The target is an acetyltransferase (GNAT) family protein from Spirochaetota.

Target sequence: MDIEIRREREDDYRKVEELTREAFWDIHFPGCDEHYLVHVLRSHPDFIPELDYVALVDGKIVGNIMYAKAFVENENGERLEVISFGPVSVLPSYQHKGVGTSLIQHSLRQAMNMGHKVVVIYGHPYNYCKYGFVGAKSLNISDENGRFPYSMLAIEIQKGFLNDHKWKFIPSRVYELDAAESEKFDKTFPKKEKGFKPSQEEFRIACHAYVE

Starting antibody Fv, numbered sequentially along each of VH and VL: VH: DVQLQESGPSLVKPSQTLSLTCSVTGDSMTNHHDSWIRKFPGNRLEYMGYVFYSGVTGYNPSLKSRISITRDTSKNQYYLDLNSVTTEDTATYYCANGSMAYWGQGTLVTVSA VL: DIVLTQSPATLSVTPGNSVSLSCRASQSIEEELHWYQQKSHESPRLLIKYATERFSGIPSRFSGSGSGTDFTLSINSVETEDFGMYFCQQLFVKLKTFGGGTKLEIK

All structures and outcomes here reflect how a computational model sees the interface, and none comes from an experiment.

The first candidate carries VL Y50→I in CDR-L2. The starting design has no reliably predicted binding pose, so the tyrosine has no known partner. This candidate ranks worse, and the starting design remains the parent sequence. Its pose is also uncertain, leaving no contacts to explain the result.

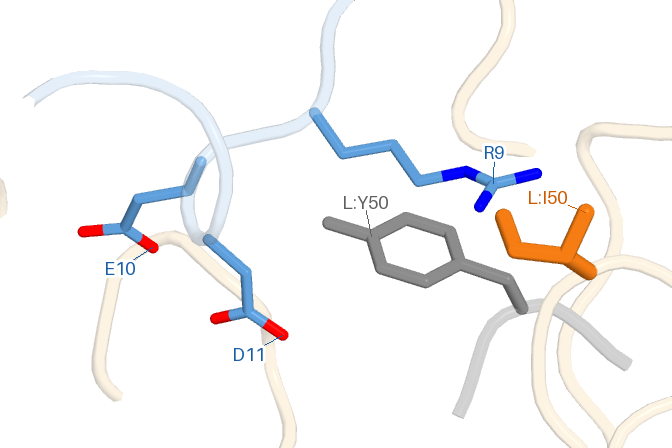
VL Y50→I near target R9, E10 and D11, with the old side chain in gray, the new one in orange and target residues in blue. Here and below, any dashes link polar atoms that lie close in one sampled model; the text follows the consensus of the predictions, so the two can differ.

The next candidate combines VH H32→E/VH F52→E/VL E30→D, in CDR-H1, CDR-H2 and CDR-L1, where the old residues likewise have no assignable contacts. It ranks lower than the parent sequence. Adding negative charge and shortening an existing acid does not settle the pose, and the effects of the replacements cannot be separated.

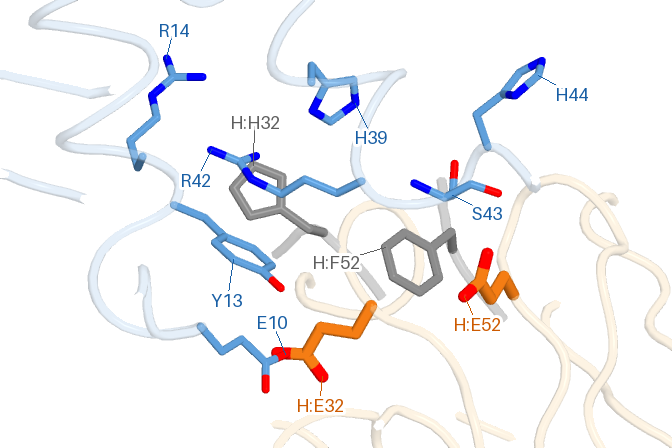
VH H32→E/VH F52→E with target E10, Y13, R14, H39, R42, S43 and H44.

VH H33→W/VH F52→N/VH V56→S enlarges a ring in CDR-H1 and makes CDR-H2 more polar, again at positions with no established partners. Computed binding goes down. The model still cannot place the antibody with confidence, so the cause is unclear.

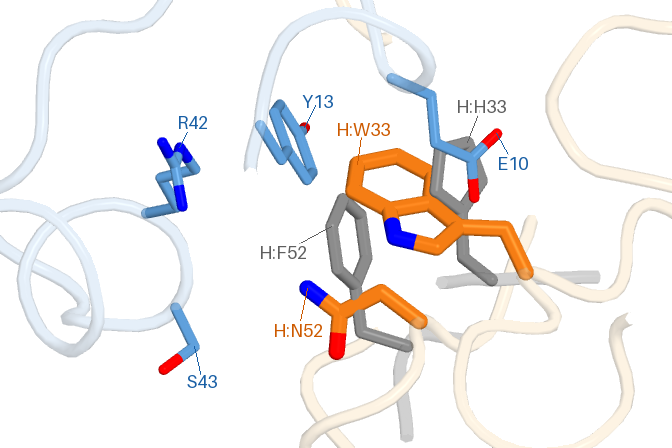
VH H33→W/VH F52→N with target E10, Y13, R42 and S43, the old binder laid onto the new pose.

VH Y53→F removes the hydroxyl from a CDR-H2 tyrosine whose contacts are undetermined. The candidate ranks better and becomes the parent sequence. A defined pose now emerges, with the phenylalanine against target H39 and V40. A nonpolar ring plausibly suits that patch in this arrangement, although without an earlier pose there is no telling what the hydroxyl was doing.

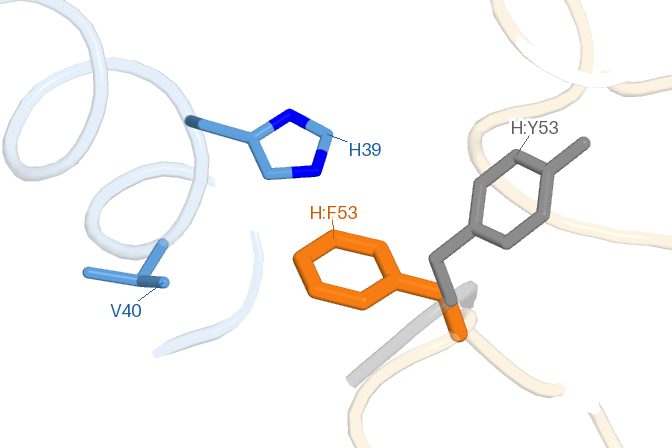
VH Y53→F beside target H39 and V40.

In CDR-L3, VL K94→R replaces a lysine that only grazes target E10, Y13 and R42. The replacement is computed to be unfavorable and is dropped. The arginine forms a hydrogen bond to the backbone of target R42 and rests against P49. However, VH H32 loses its hydrogen bond and packing with target H39, and VH H33 no longer lies against target E10. In this background, the local gain seems to be outweighed by the cost to CDR-H1.

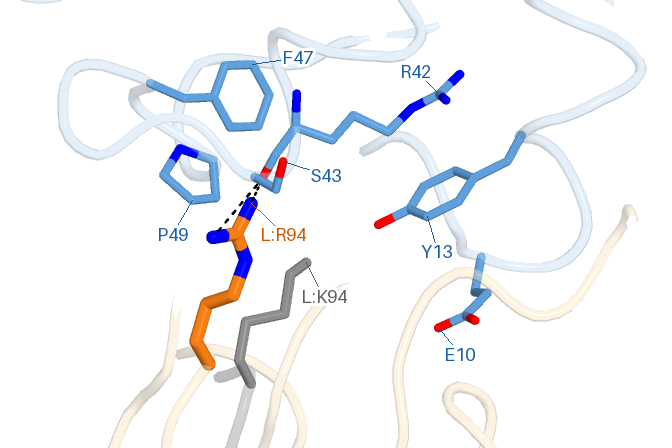
VL K94→R with target E10, Y13, R42, S43, F47 and P49.

VH V56→A trims a CDR-H2 side chain that sits against target S43. Computed binding goes up, and the alanine joins VH F53 in the parent sequence. It touches the same serine, so the contacts do not explain the gain. A smaller group may simply let the loop fit more comfortably against the helix.

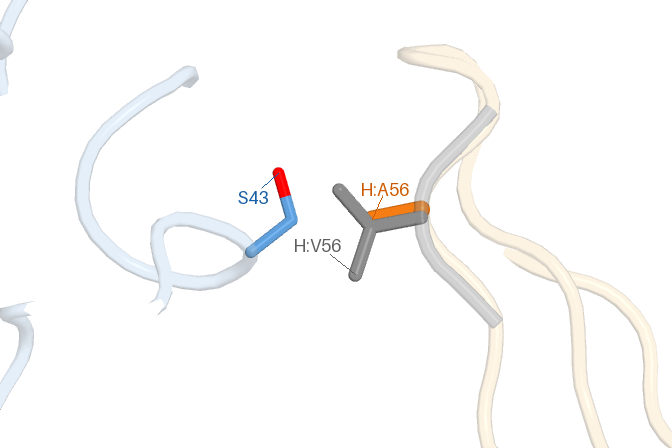
VH V56→A next to target S43.

The following candidate is VH F52→V/VH S99→R/VL K49→S. In the parent sequence, VH F52 lies against target R42 and S43, VH S99 in CDR-H3 brushes target E10 and D11, and the framework residue VL K49 forms a salt bridge with that aspartate. The candidate ranks far worse, and its pose is no longer reliable. Loss of the ring, loss of the salt bridge or crowding by the arginine could each contribute, even though a positive charge would seem to suit the nearby acids.

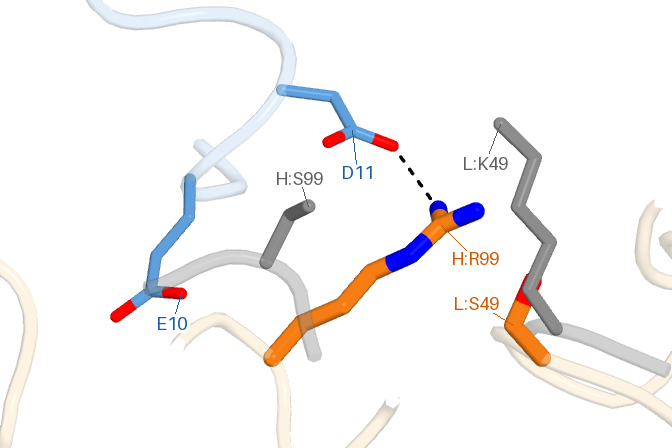
VH S99→R/VL K49→S near target E10 and D11.

VH H32→E/VH A56→N/VL K94→A alters a loop on each of several sides of the site. VH H32 leans on target Y13 and hydrogen bonds to E17, VH A56 meets target S43, and VL K94 makes only glancing contact with target R42. Computed binding falls sharply, so the parent sequence stands. No dependable pose remains. A glutamate at VH 32 might be repelled by target E17, and asparagine restores bulk at VH 56, but neither effect is isolated.

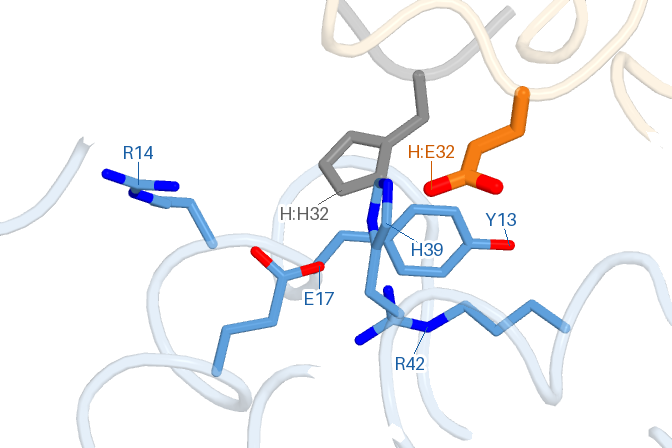
VH H32→E with target Y13, R14, E17, H39 and R42.

Next comes VH H33→N/VL Y50→H/VL K94→R. Beforehand, VH H33 both touches and hydrogen bonds to target E10, VL Y50 lies against target R9, and VL K94 is at the fringe of target R42. This combination ranks higher, and all of it is carried forward.

The smaller asparagine keeps the hydrogen bond to target E10, while the histidine retains the packing on target R9 and adds a hydrogen bond. VL R94 bonds to the backbone of target R42 and lies along the loop residues F47 and P49. Elsewhere, VL E32 gains packing and a salt bridge with target R9, and VL F92 loses its packing against target R7. Since the same arginine was unfavorable alone in an earlier parent sequence, its value may depend on the surrounding residues, or the other replacements may supply the gain.

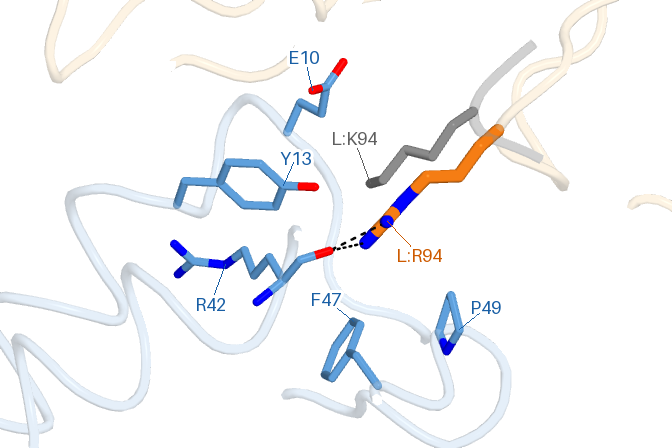
VL K94→R with target E10, Y13, R42, F47 and P49.

VH F53→Y/VL H50→Y/VL K96→H restores two starting tyrosines and changes a CDR-L3 lysine. In the parent sequence, VH F53 rests on target H39, VL H50 packs and hydrogen bonds with target R9, and VL K96 forms a salt bridge with target E10. Computed binding goes up by a large margin, making this the new parent sequence.

VH Y53 now lies against both Y13 and H39 of the target and hydrogen bonds to R42 and the H39 backbone. VL Y50 keeps the packing on target R9 without the hydrogen bond, and VL H96 has no consistent partner. The rest of the interface shifts too: VL E30 hydrogen bonds to target Y53, VL E32 moves its packing from target R9 to R7, and VL F92 meets target E50. VH A56 leaves target S43, and VH S99 loses a hydrogen bond to target D11.

The hydroxyl at VH 53, whose removal helped in the starting design, plausibly pays off once the pose offers it partners. No replacement can take sole credit, but the salt bridge from VL 96 is evidently dispensable in this combination.

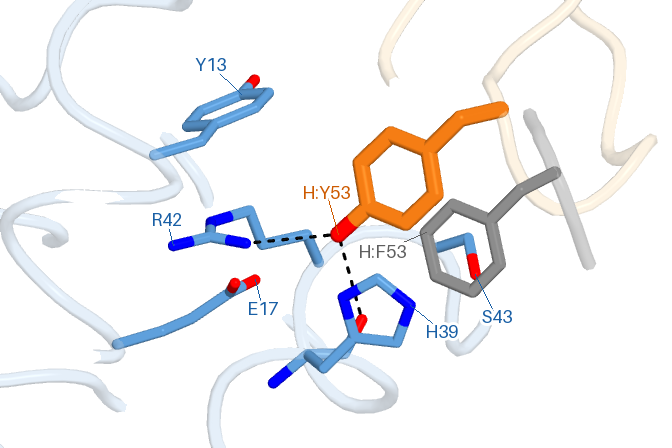
VH F53→Y among target Y13, E17, H39, R42 and S43.

VL Y50→Q exchanges the ring lying against target R9 for a flexible amide. The candidate ranks lower and is not kept. Glutamine still touches the arginine, and salt bridges form from VL E31 to target R9 and from VL K49 to target D11. Against this, VL E30 loses its hydrogen bond to target Y53, and VL E32 and VL R94 come away from target R7 and P49, respectively. The ring may help hold the light chain in a position that supports those contacts.

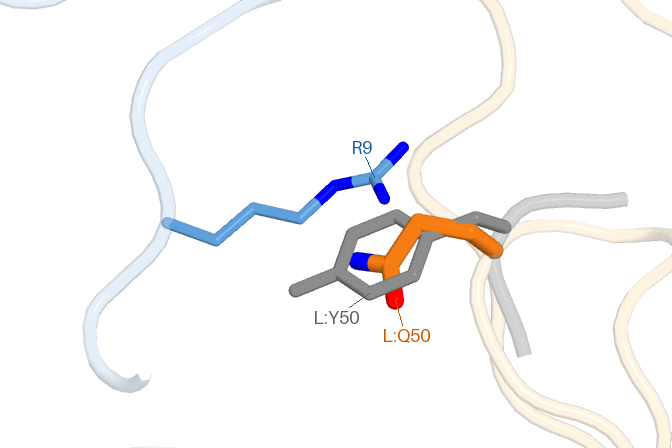
VL Y50→Q beside target R9.

VH S54→T adds a methyl group to a CDR-H2 serine that hydrogen bonds to target S43. Computed binding is essentially unchanged, and the parent sequence keeps its serine. Threonine preserves the bond and adds packing against the same residue, suggesting that the methyl is tolerated but contributes little.

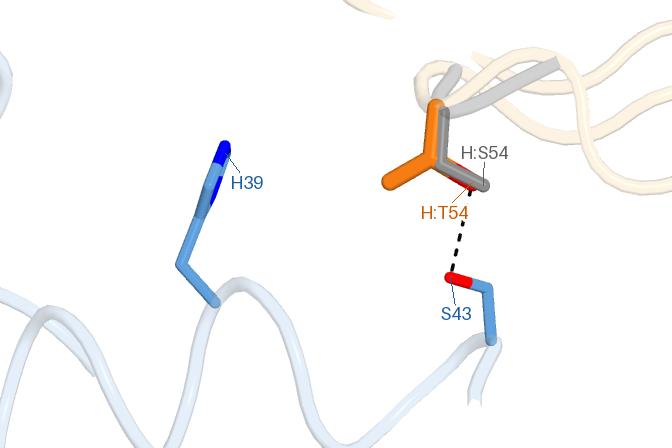
VH S54→T with target H39 and S43.

Another candidate carries VH F52→L/VH G98→S/VL Y50→D. At this point VH F52 spans target Y13, R42 and S43, VH G98 in CDR-H3 just reaches target E10, and VL Y50 rests on target R9. The set is computed to be strongly unfavorable and is discarded. With the pose now uncertain, no new contacts can be assigned. Removing a ring from each chain may cost too much flat packing surface, and serine may constrain a loop where glycine allowed freedom.

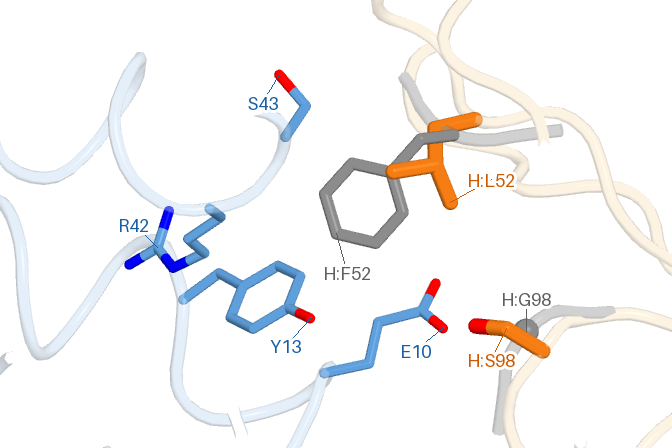
VH F52→L/VH G98→S with target E10, Y13, R42 and S43, the variant laid onto the earlier design's pose.

VH F52→D/VH Y53→L/VL F92→Q replaces aromatic residues in CDR-H2 and CDR-L3. The VH pair covers target Y13, H39, R42 and S43, with the tyrosine supplying hydrogen bonds. VL F92 lies against target E50 and bonds through its backbone to target R7. This candidate ranks far below the parent sequence, and the model cannot settle on a pose. The likely cause is lost ring packing and hydrogen bonding, although the individual contributions are unknown.

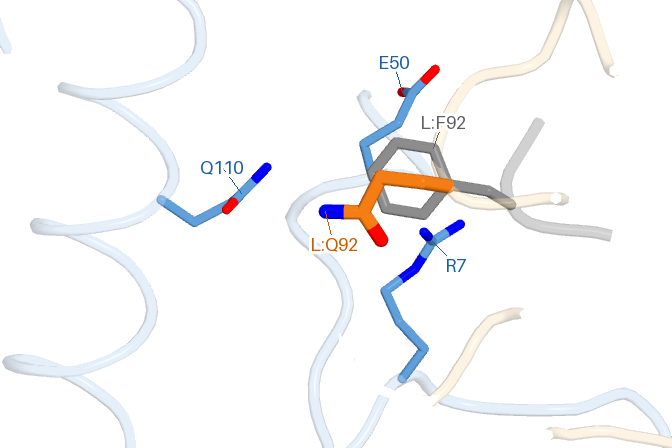
VL F92→Q with target R7, E50 and Q110.

VL Y50→D, taken alone, puts an acid in place of the ring that rests on target R9. Computed binding goes down steeply, and the tyrosine stays. The aspartate does touch the arginine and forms a salt bridge with it, while VL K49 pairs with target D11. Yet VL E53 loses its own salt bridge to target R9, VL E30 its hydrogen bond to target Y53, and VL E32 its packing on target R7. The new acid probably competes for an arginine that already had a partner. The losses in CDR-L1 also match those seen with glutamine, supporting a positioning role for the ring.

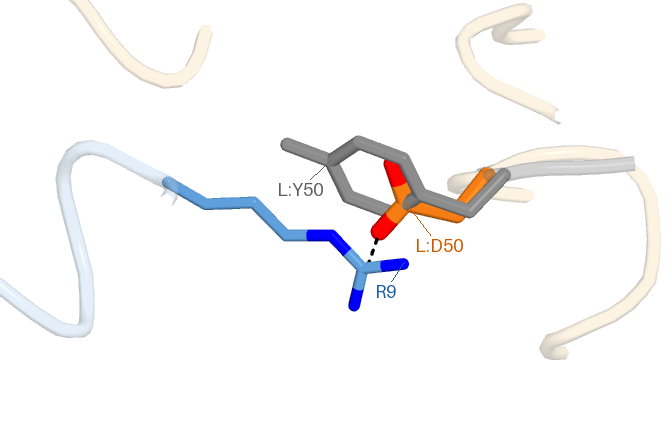
VL Y50→D beside target R9.

The best design overall is the parent sequence produced by VH F53→Y/VL H50→Y/VL K96→H. It ranks far better than the start and has a confidently predicted interface. Because both tyrosines were restored, its net changes are VH H33→N/VH V56→A/VL K94→R/VL K96→H.

Final sequence: VH: DVQLQESGPSLVKPSQTLSLTCSVTGDSMTNHNDSWIRKFPGNRLEYMGYVFYSGATGYNPSLKSRISITRDTSKNQYYLDLNSVTTEDTATYYCANGSMAYWGQGTLVTVSA VL: DIVLTQSPATLSVTPGNSVSLSCRASQSIEEELHWYQQKSHESPRLLIKYATERFSGIPSRFSGSGSGTDFTLSINSVETEDFGMYFCQQLFVRLHTFGGGTKLEIK

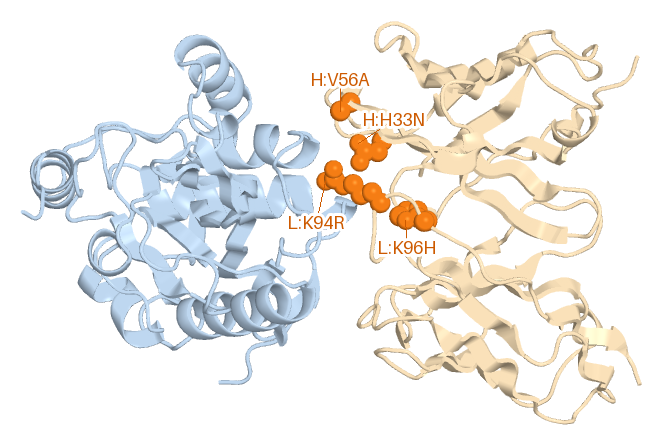
The whole final complex, with the target in pale blue, the binder in pale orange and the side chains that differ from the start as orange spheres.

Against this target, the predictions favor aromatic side chains on the helical patch formed by Y13, H39, R42 and S43. VH F52 and VH Y53 cover it, the latter adding hydrogen bonds in the final pose. Every candidate lacking VH F52 ranks lower, though each has other replacements too. Nearby, serine or threonine serves at VH 54, and alanine is preferred to valine at VH 56. Target E10 is met by small polar residues, VH N33 and the backbone of VH S99.

On the light chain, the predictions favor a ring at VL 50 against target R9, with the countercharge supplied by VL E53. VL E30, VL E32 and VL F92 engage target Y53, R7 and E50. VL R94 reaches the target R42 backbone and P49, but it is favorable only as part of a combination. The changes to avoid are nonaromatic residues at VL 50, removal of the CDR-H2 rings, and new salt bridges or hydrogen bonds that come at the expense of contacts elsewhere in the interface.